# Side-chain swaps in a nanobody against a DUF4160 protein

The target is a DUF4160 domain-containing protein from Pseudomonadota, or one domain of it: MLPFRLTVLRVVGLRFHFYSDEGTEPAHIHVDAGDAECKFWLSPVALARNRGMSAVDIRKIERLVYEYQVFLLEKYDDFQRQ

The binder starts as this nanobody: QVQLAESGGGLVQAGGSLRLSCAASGRTSSLIAMGWFRQAPGKERDFVAGINLAIGSTYYADSVKGRFTITRDNYKNTLYLQMDSLKPEDTAVYYCKGYQPTSEPFRVKSVWGQGTLVTVSS

Predicted complex (target, then binder):
């Protein structure tokens, strides 16, 4: 089965999503904007990977991940439980 | 070990207000986030509001935004949910949830309270 993406939030031009093939990893969230993307761990909030986001954008996204942390943790748990 | 205990539920008329409390006890300094959830009869448990304990950021479900306020008293280790402008569709058992780290990096386990019933009559 090919992996697919589940979008959980769209905020200010940012798309927050999960991939279907990452269920064994700790809770995390992918964020993309156009061609740029990054990944954050959720507990605690920490940048895991950055491909093309500026430092300013990373700080903005980090603040949003903190804001949505509980919601994202729940969506991750729900998504990985199927 | 953390234990959570909700209180403050009851019967209230539409348009009224209630404040729920969730007292945390045990090793509460390990908590990284907390939230309120609710389960109406015959429905799945839904997210209501959450708070990050590192920086205090809050987030609300669209259905309660502007009406409910989540706060935390760090001295008393108590999470609150102020519920204003209550509607009959807010009727549910409300649960407090806490998130604790595990021995594995970035993995978390959940702690739930017992729930407190809120009934909103028309």
């Amino acid at each position: 089965m090919l992996p697919f993406r589940l979008t959980v939030l769209r905020v200010v031009g940012l798309r927050f999503h999960f991939y279907s093939d990452e269920g064994t990893e700790p809770a995390h969230i992918h964020v993309d904007a156009g061609d740029a993307e990054c990944k954050f761990w959720l507990s605690p909030v920490a940048l895991a990977r950055n491909r093309g986001m500026s430092a300013v954008d990373i700080r903005k996204i980090e603040r949003l991940v903190y804001e949505y942390q509980v919601f994202l943790l729940e969506k991750y748990d729900d998504f990985q439980r199927q | 070990q953390v234990q959570l205990a909700e209180s403050g539920g009851g019967l209230v008329q539409a348009g009224g207000s209630l404040r729920l409390s969730c007292a945390a006890s045990g090793r509460t300094s390990s908590l990284i986030a907390m939230g309120w959830f609710r389960q109406a009869p015959g429905k799945e448990r839904d997210f209501v509001a959450g708070i990050n304990l590192a920086i205090g950021s809050t987030y609300y479900a669209d259905s309660v935004k502007g009406r409910f306020t989540i706060t935390r008293d760090n001295y008393k280790n108590t999470l609150y949910l102020q519920m204003d402008s209550l509607k009959p569709e807010d009727t549910a058992v409300y649960y407090c949830k806490g998130y604790q780290p595990t021995s594995e990096p970035f993995r978390v386990k959940s702690v739930w309270g017992q729930g407190t019933l809120v009934t909103v009559s028309s």

The site combines a helical stretch of the target, Tyr66 to Gln80, with loops around Pro26 and Ser43. Numbering is sequential along each chain, not by an antibody scheme. All structures and outcomes here are computed, not measured. Each candidate is compared with the parent sequence, the best design so far.

## 1. N52H and F106R

Is N52H with F106R favourable or unfavourable for binding?

Prediction: Unfavourable. In CDR2, His52 keeps the asparagine's hydrogen bond to target Gln69. In CDR3, Arg106 still meets target Pro26 and Trp41 but loses Pro44, Ala46 and a backbone hydrogen bond to Ser43. These losses may explain the result, though the swaps are not separated here.

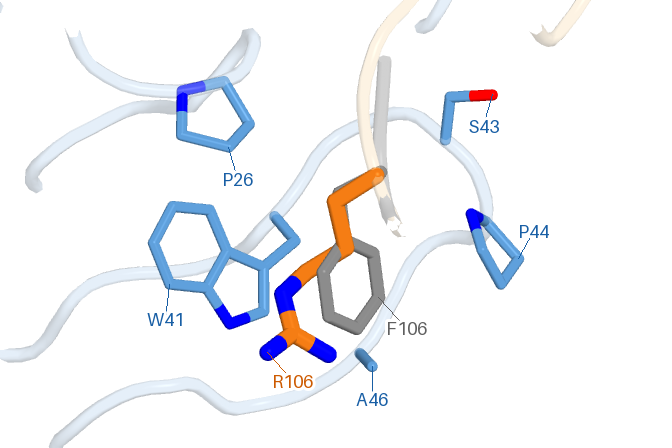
F106R, with the old side chain gray, the new one orange, and target Pro26, Trp41, Ser43, Pro44 and Ala46 blue. Here and below, any dashes link polar atoms that lie close in one sampled model; the discussion ignores those that don't recur across predictions.

## 2. Y59L

Would one anticipate Y59L binding less well than the parent sequence?

Prediction: No, comparable binding is expected, and the parent sequence stays. Tyr59 in CDR2 rests against target Glu67, Tyr68 and Phe71. Leucine retains the aromatic partners, suggesting that a smaller hydrophobic group suffices.

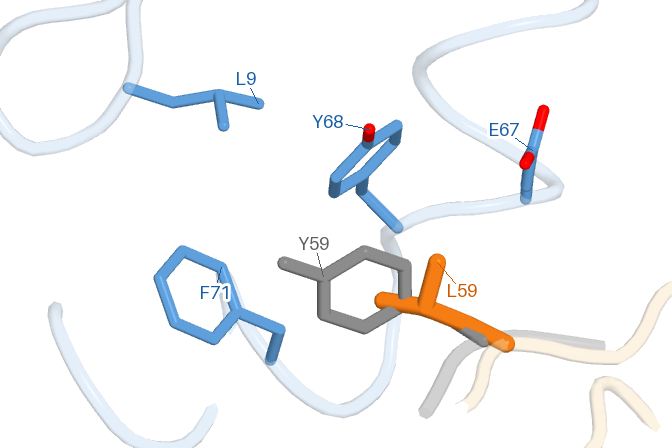
Y59L beside target Glu67, Tyr68 and Phe71.

## 3. R107I

Does R107I weaken or strengthen the binder's grip?

Prediction: It greatly weakens the modelled grip. Arg107 in CDR3 hydrogen-bonds to the backbone of target Thr24 and lies against Pro26. Isoleucine's side chain cannot make that bond, which may matter, but the variant cannot be placed reliably.

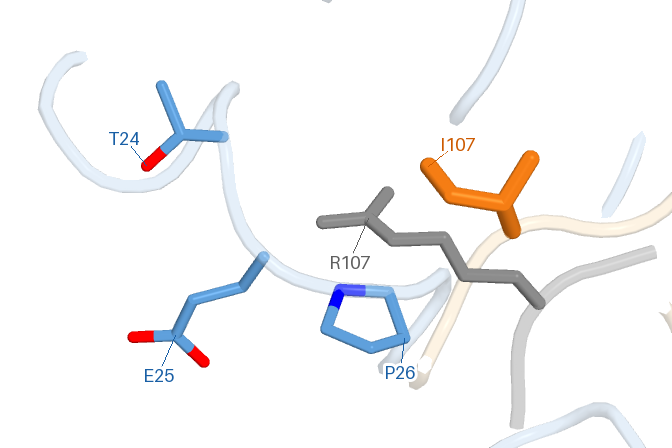
R107I laid onto the parent sequence's pose, with target Thr24, Glu25 and Pro26.

## 4. T58K

Suppose T58K is introduced. What happens to binding?

Prediction: It likely improves, and T58K joins the parent sequence. Threonine and lysine at this CDR2 position both only graze target Glu67, so contacts do not explain the gain. Longer-range attraction between lysine and the acidic helical surface is one possibility.

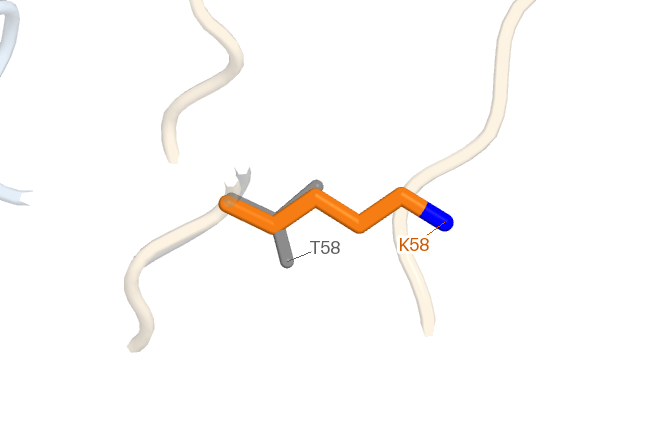
T58K, with no target residue near enough to draw.

## 5. G50K

Would G50K hurt the binder's grip?

Prediction: Yes, far weaker binding is expected. Binder Gly50, in CDR2, sits just within reach of target Val70. No dependable structure emerges for the variant, but a long, charged side chain probably fits poorly so close to this hydrophobic patch.

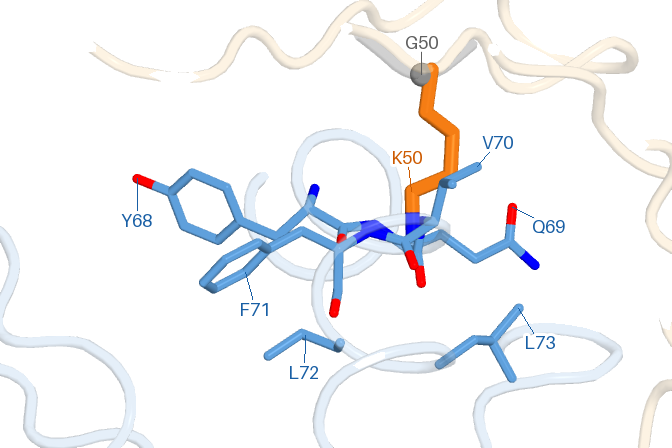
G50K overlaid on the parent sequence's pose, with target Tyr68 through Leu73.

## 6. Y99N

State whether Y99N is favourable or unfavourable for binding.

Prediction: Strongly unfavourable. Tyr99 in CDR3 covers target Val70 and Leu73 and hydrogen-bonds to Glu74. The variant's placement is uncertain, but small, polar asparagine presumably cannot replace the ring's hydrophobic surface.

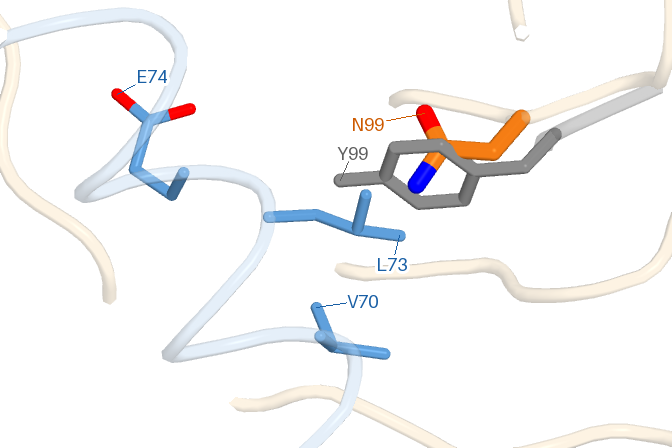
Y99N with target Val70, Leu73 and Glu74.

## 7. Y59L

With Lys58 now in the binder, would one anticipate weaker binding from Y59L?

Prediction: No, binding is again expected to be similar, and the swap is not kept. Leu59 this time preserves the tyrosine's contacts with target Glu67, Tyr68 and Phe71. Binder Lys97 trades packing against target Glu74 for a salt bridge to Asp77. The tyrosine hydroxyl appears dispensable.

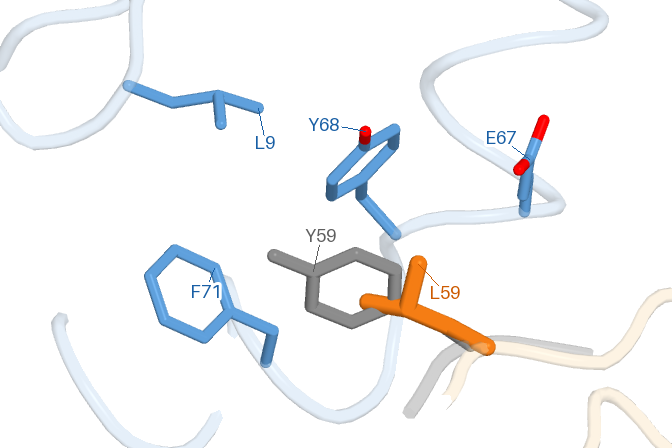
Y59L near target Leu9, Glu67, Tyr68 and Phe71.

## 8. F106R

Does F106R alone weaken or strengthen the grip?

Prediction: It sharply weakens the computed grip. Arginine holds on to target Pro26 and Trp41 but gives up Ser43, Pro44 and Ala46. Binder framework residues Phe37 and Phe47 also lose target Val70 and Phe71, respectively. A flexible, charged chain seems a poor substitute for a ring on this largely nonpolar patch.

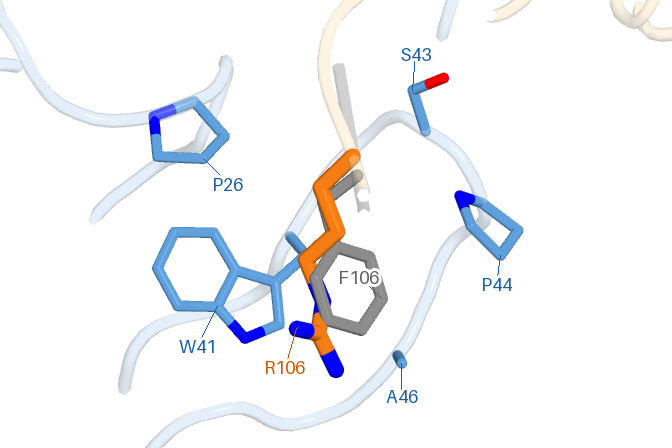
F106R among target Pro26, Trp41, Ser43, Pro44 and Ala46.

## 9. F106L

Suppose the binder carries F106L. How does binding respond?

Prediction: It probably weakens. Leu106 touches target Pro26 and Trp41 and makes a backbone hydrogen bond to Ser43, but no longer reaches Pro44 or Ala46. With the loop in this position, leucine apparently covers too little of the patch, despite being hydrophobic.

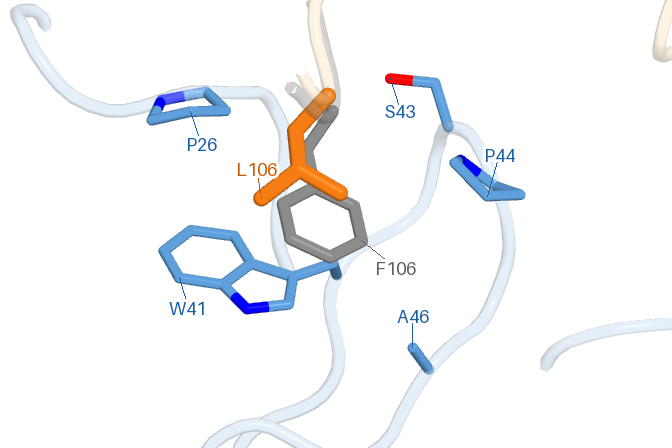
F106L with target Pro26, Trp41, Ser43, Pro44 and Ala46.

## 10. Y59W

Would Y59W hurt the grip on the target?

Prediction: Yes, modelled binding weakens. Trp59 keeps target Tyr68 and Phe71 but loses Glu67, while binder Phe37, Phe47 and Asn52 lose packing against target Val70, Phe71 and Tyr66, respectively. The bulkier ring may disturb a fit that accommodates tyrosine or leucine.

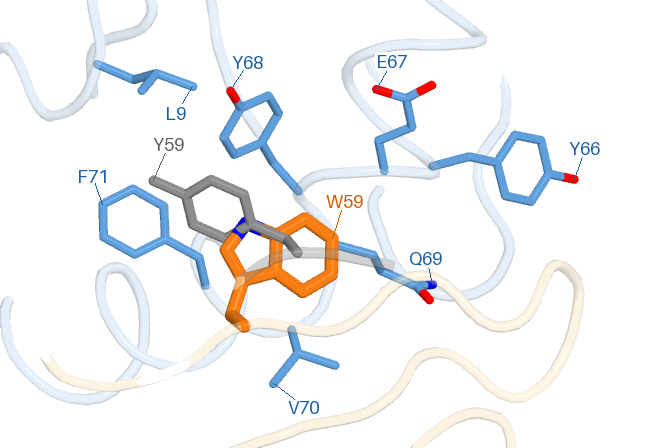
Y59W beside target Leu9 and Tyr66 through Phe71.

## 11. K58E

Is K58E favourable or unfavourable for binding?

Prediction: Unfavourable, so the binder keeps Lys58. Like lysine, glutamate hardly meets target Glu67, leaving no direct contact to blame. Repulsion between negative charges would fit both this loss and the earlier gain from lysine.

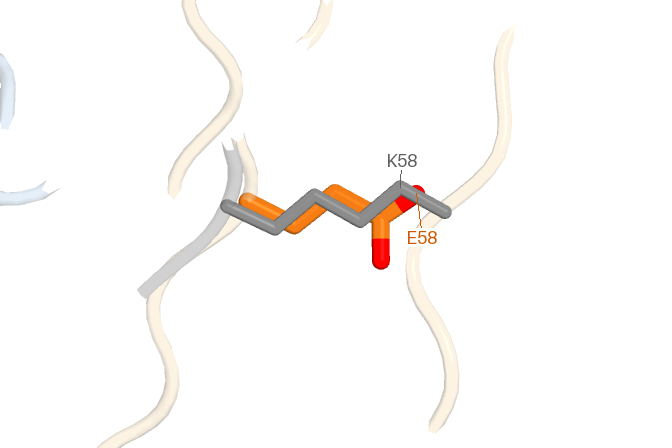
K58E, with no target residue close enough to appear.

## 12. R107I

Would one anticipate R107I binding less well now that the parent sequence carries Lys58?

Prediction: Yes, much weaker binding is expected. Once more the variant has no trustworthy placement. Lys58 seemingly cannot make up for removing the arginine that bonds to the backbone of target Thr24 and leans on Pro26.

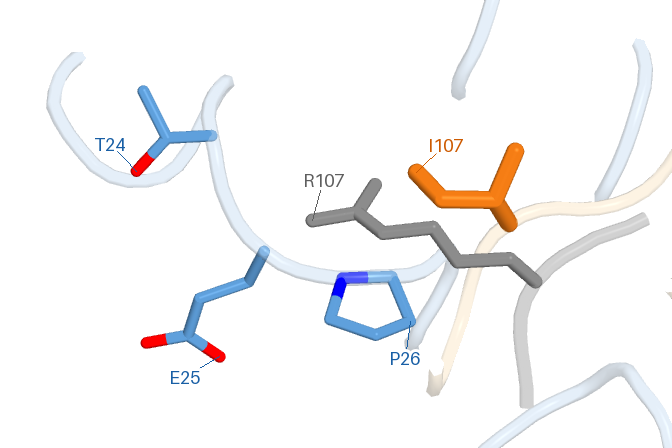
R107I superimposed on the parent sequence's pose, near target Thr24, Glu25 and Pro26.

## 13. I51R and K58T

Do I51R and K58T together weaken or strengthen the grip?

Prediction: They strengthen the modelled grip, and both are carried forward. Before and after, these CDR2 positions only brush target Val70 and Glu67, respectively. Binder Ser57 gains a hydrogen bond to the backbone of target Glu67, while binder Tyr99 loses its bond to target Glu74, so the contacts give no clear explanation.

Because K58T restores the original threonine, this candidate differs from the start only by I51R, which therefore accounts for its advantage over the start. A positive charge may simply serve better at binder position 51 than at 58.

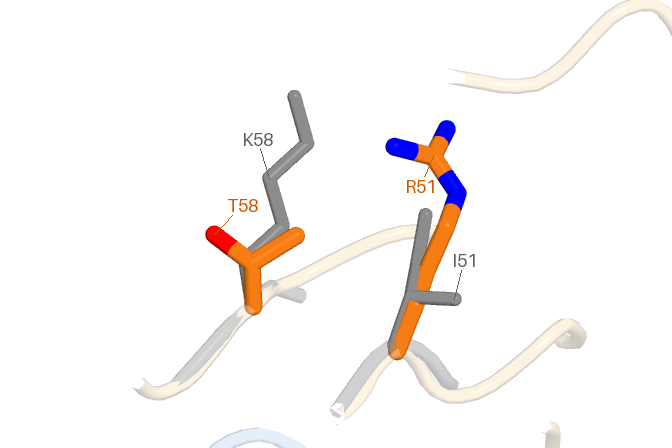
I51R and K58T, with no target residue within drawing range.

## 14. Y99L and F106E

Suppose Y99L and F106E are introduced together. What happens to binding?

Prediction: It probably weakens severely, and the complex cannot be modelled with confidence. CDR3 loses both the ring covering target Val70 and Leu73 and the ring against target Pro26, Trp41, Pro44 and Ala46. Reduced hydrophobic coverage and a misplaced charge are plausible causes, but neither swap can be singled out.

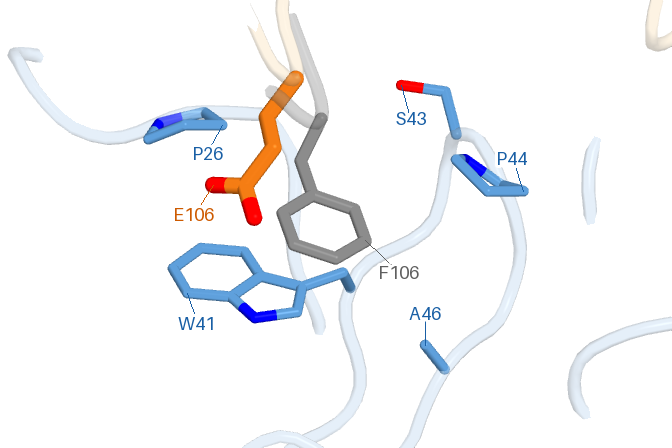
F106E laid onto the parent sequence's pose, with target Pro26, Trp41, Ser43, Pro44 and Ala46.

## 15. A54V and I55V

Would A54V with I55V hurt the binder's grip?

Prediction: Yes, weaker binding is expected. Both CDR2 positions still touch target Tyr66, but nearby hydrogen bonds shift. Binder Asn52 moves from the backbone of target Tyr66 to Gln69, and binder Ser57 picks up that backbone. Redistributing bulk may impair the fit, though the contacts do not settle why.

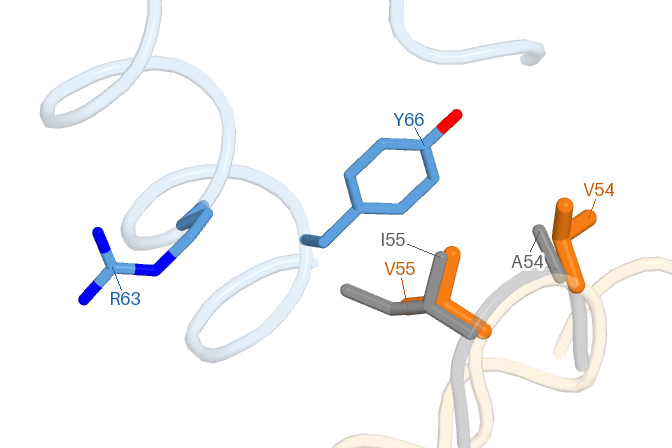
A54V and I55V beside target Arg63 and Tyr66.

## 16. F106I

State whether F106I is favourable or unfavourable for binding.

Prediction: Favourable, and the swap is kept. Ile106 leaves the phenylalanine's patch around target Pro26 and Trp41, settles against Gly23 and Gln80, and forms a backbone-to-backbone hydrogen bond with Glu25. Binder Arg107 loses target Thr24 and Pro26, while binder Ile32 reaches target Pro44 and binder Tyr99 regains its bond to target Glu74.

Since leucine fares worse while staying on the old patch, the gain probably reflects a rearranged CDR3 more than hydrophobicity alone. Isoleucine's branching near the backbone might favour this shape, although the two swaps have different parent sequences.

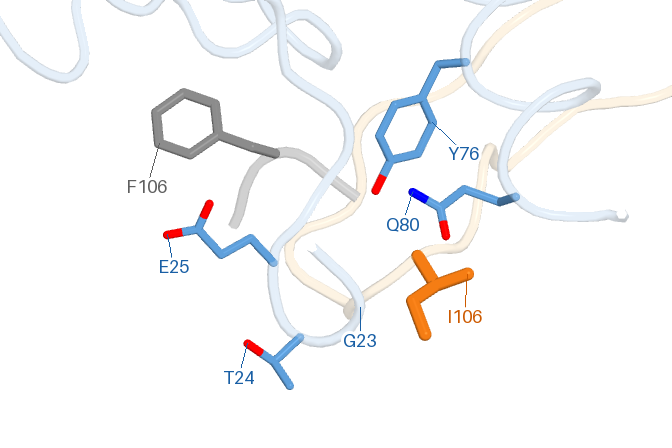
F106I with the old binder laid onto the new pose, showing target Gly23, Thr24, Glu25, Tyr76 and Gln80.

## What the predictions favour

The best design carries I51R and F106I: QVQLAESGGGLVQAGGSLRLSCAASGRTSSLIAMGWFRQAPGKERDFVAGRNLAIGSTYYADSVKGRFTITRDNYKNTLYLQMDSLKPEDTAVYYCKGYQPTSEPIRVKSVWGQGTLVTVSS

It is predicted to bind far better than the start, with moderate confidence in the modelled interface.

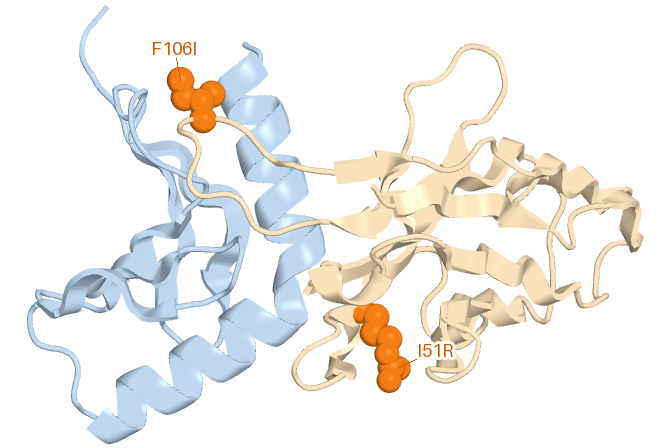
The final complex, with the target pale blue, the binder pale orange, and the I51R and F106I side chains as orange spheres.

Along the target's helical surface, the predictions favour hydrophobic cover. Binder Phe37, Phe47 and Tyr99 gather around target Val70, with tyrosine much preferred to asparagine at 99, and binder Lys97 pairs with target Glu74. Binder position 59 accepts tyrosine or leucine against target Tyr68 and Phe71. Binder Asn52, Ala54 and Ile55 meet target Tyr66, and a positive charge at binder position 51 or 58 helps despite little direct contact.

At the target's loops, the preference appears to depend on the shape of CDR3. With phenylalanine at binder position 106, Arg107 is strongly favoured over isoleucine. In the preferred Ile106 arrangement, binder Thr102 and Ile106 make backbone hydrogen bonds to target Ser43 and Glu25, while binder Pro105 and Val108 add packing.

The predictions argue against giving the binder lysine at 50, paired valines at 54 and 55, glutamate at 58, tryptophan at 59, or leucine or a charged side chain at 106.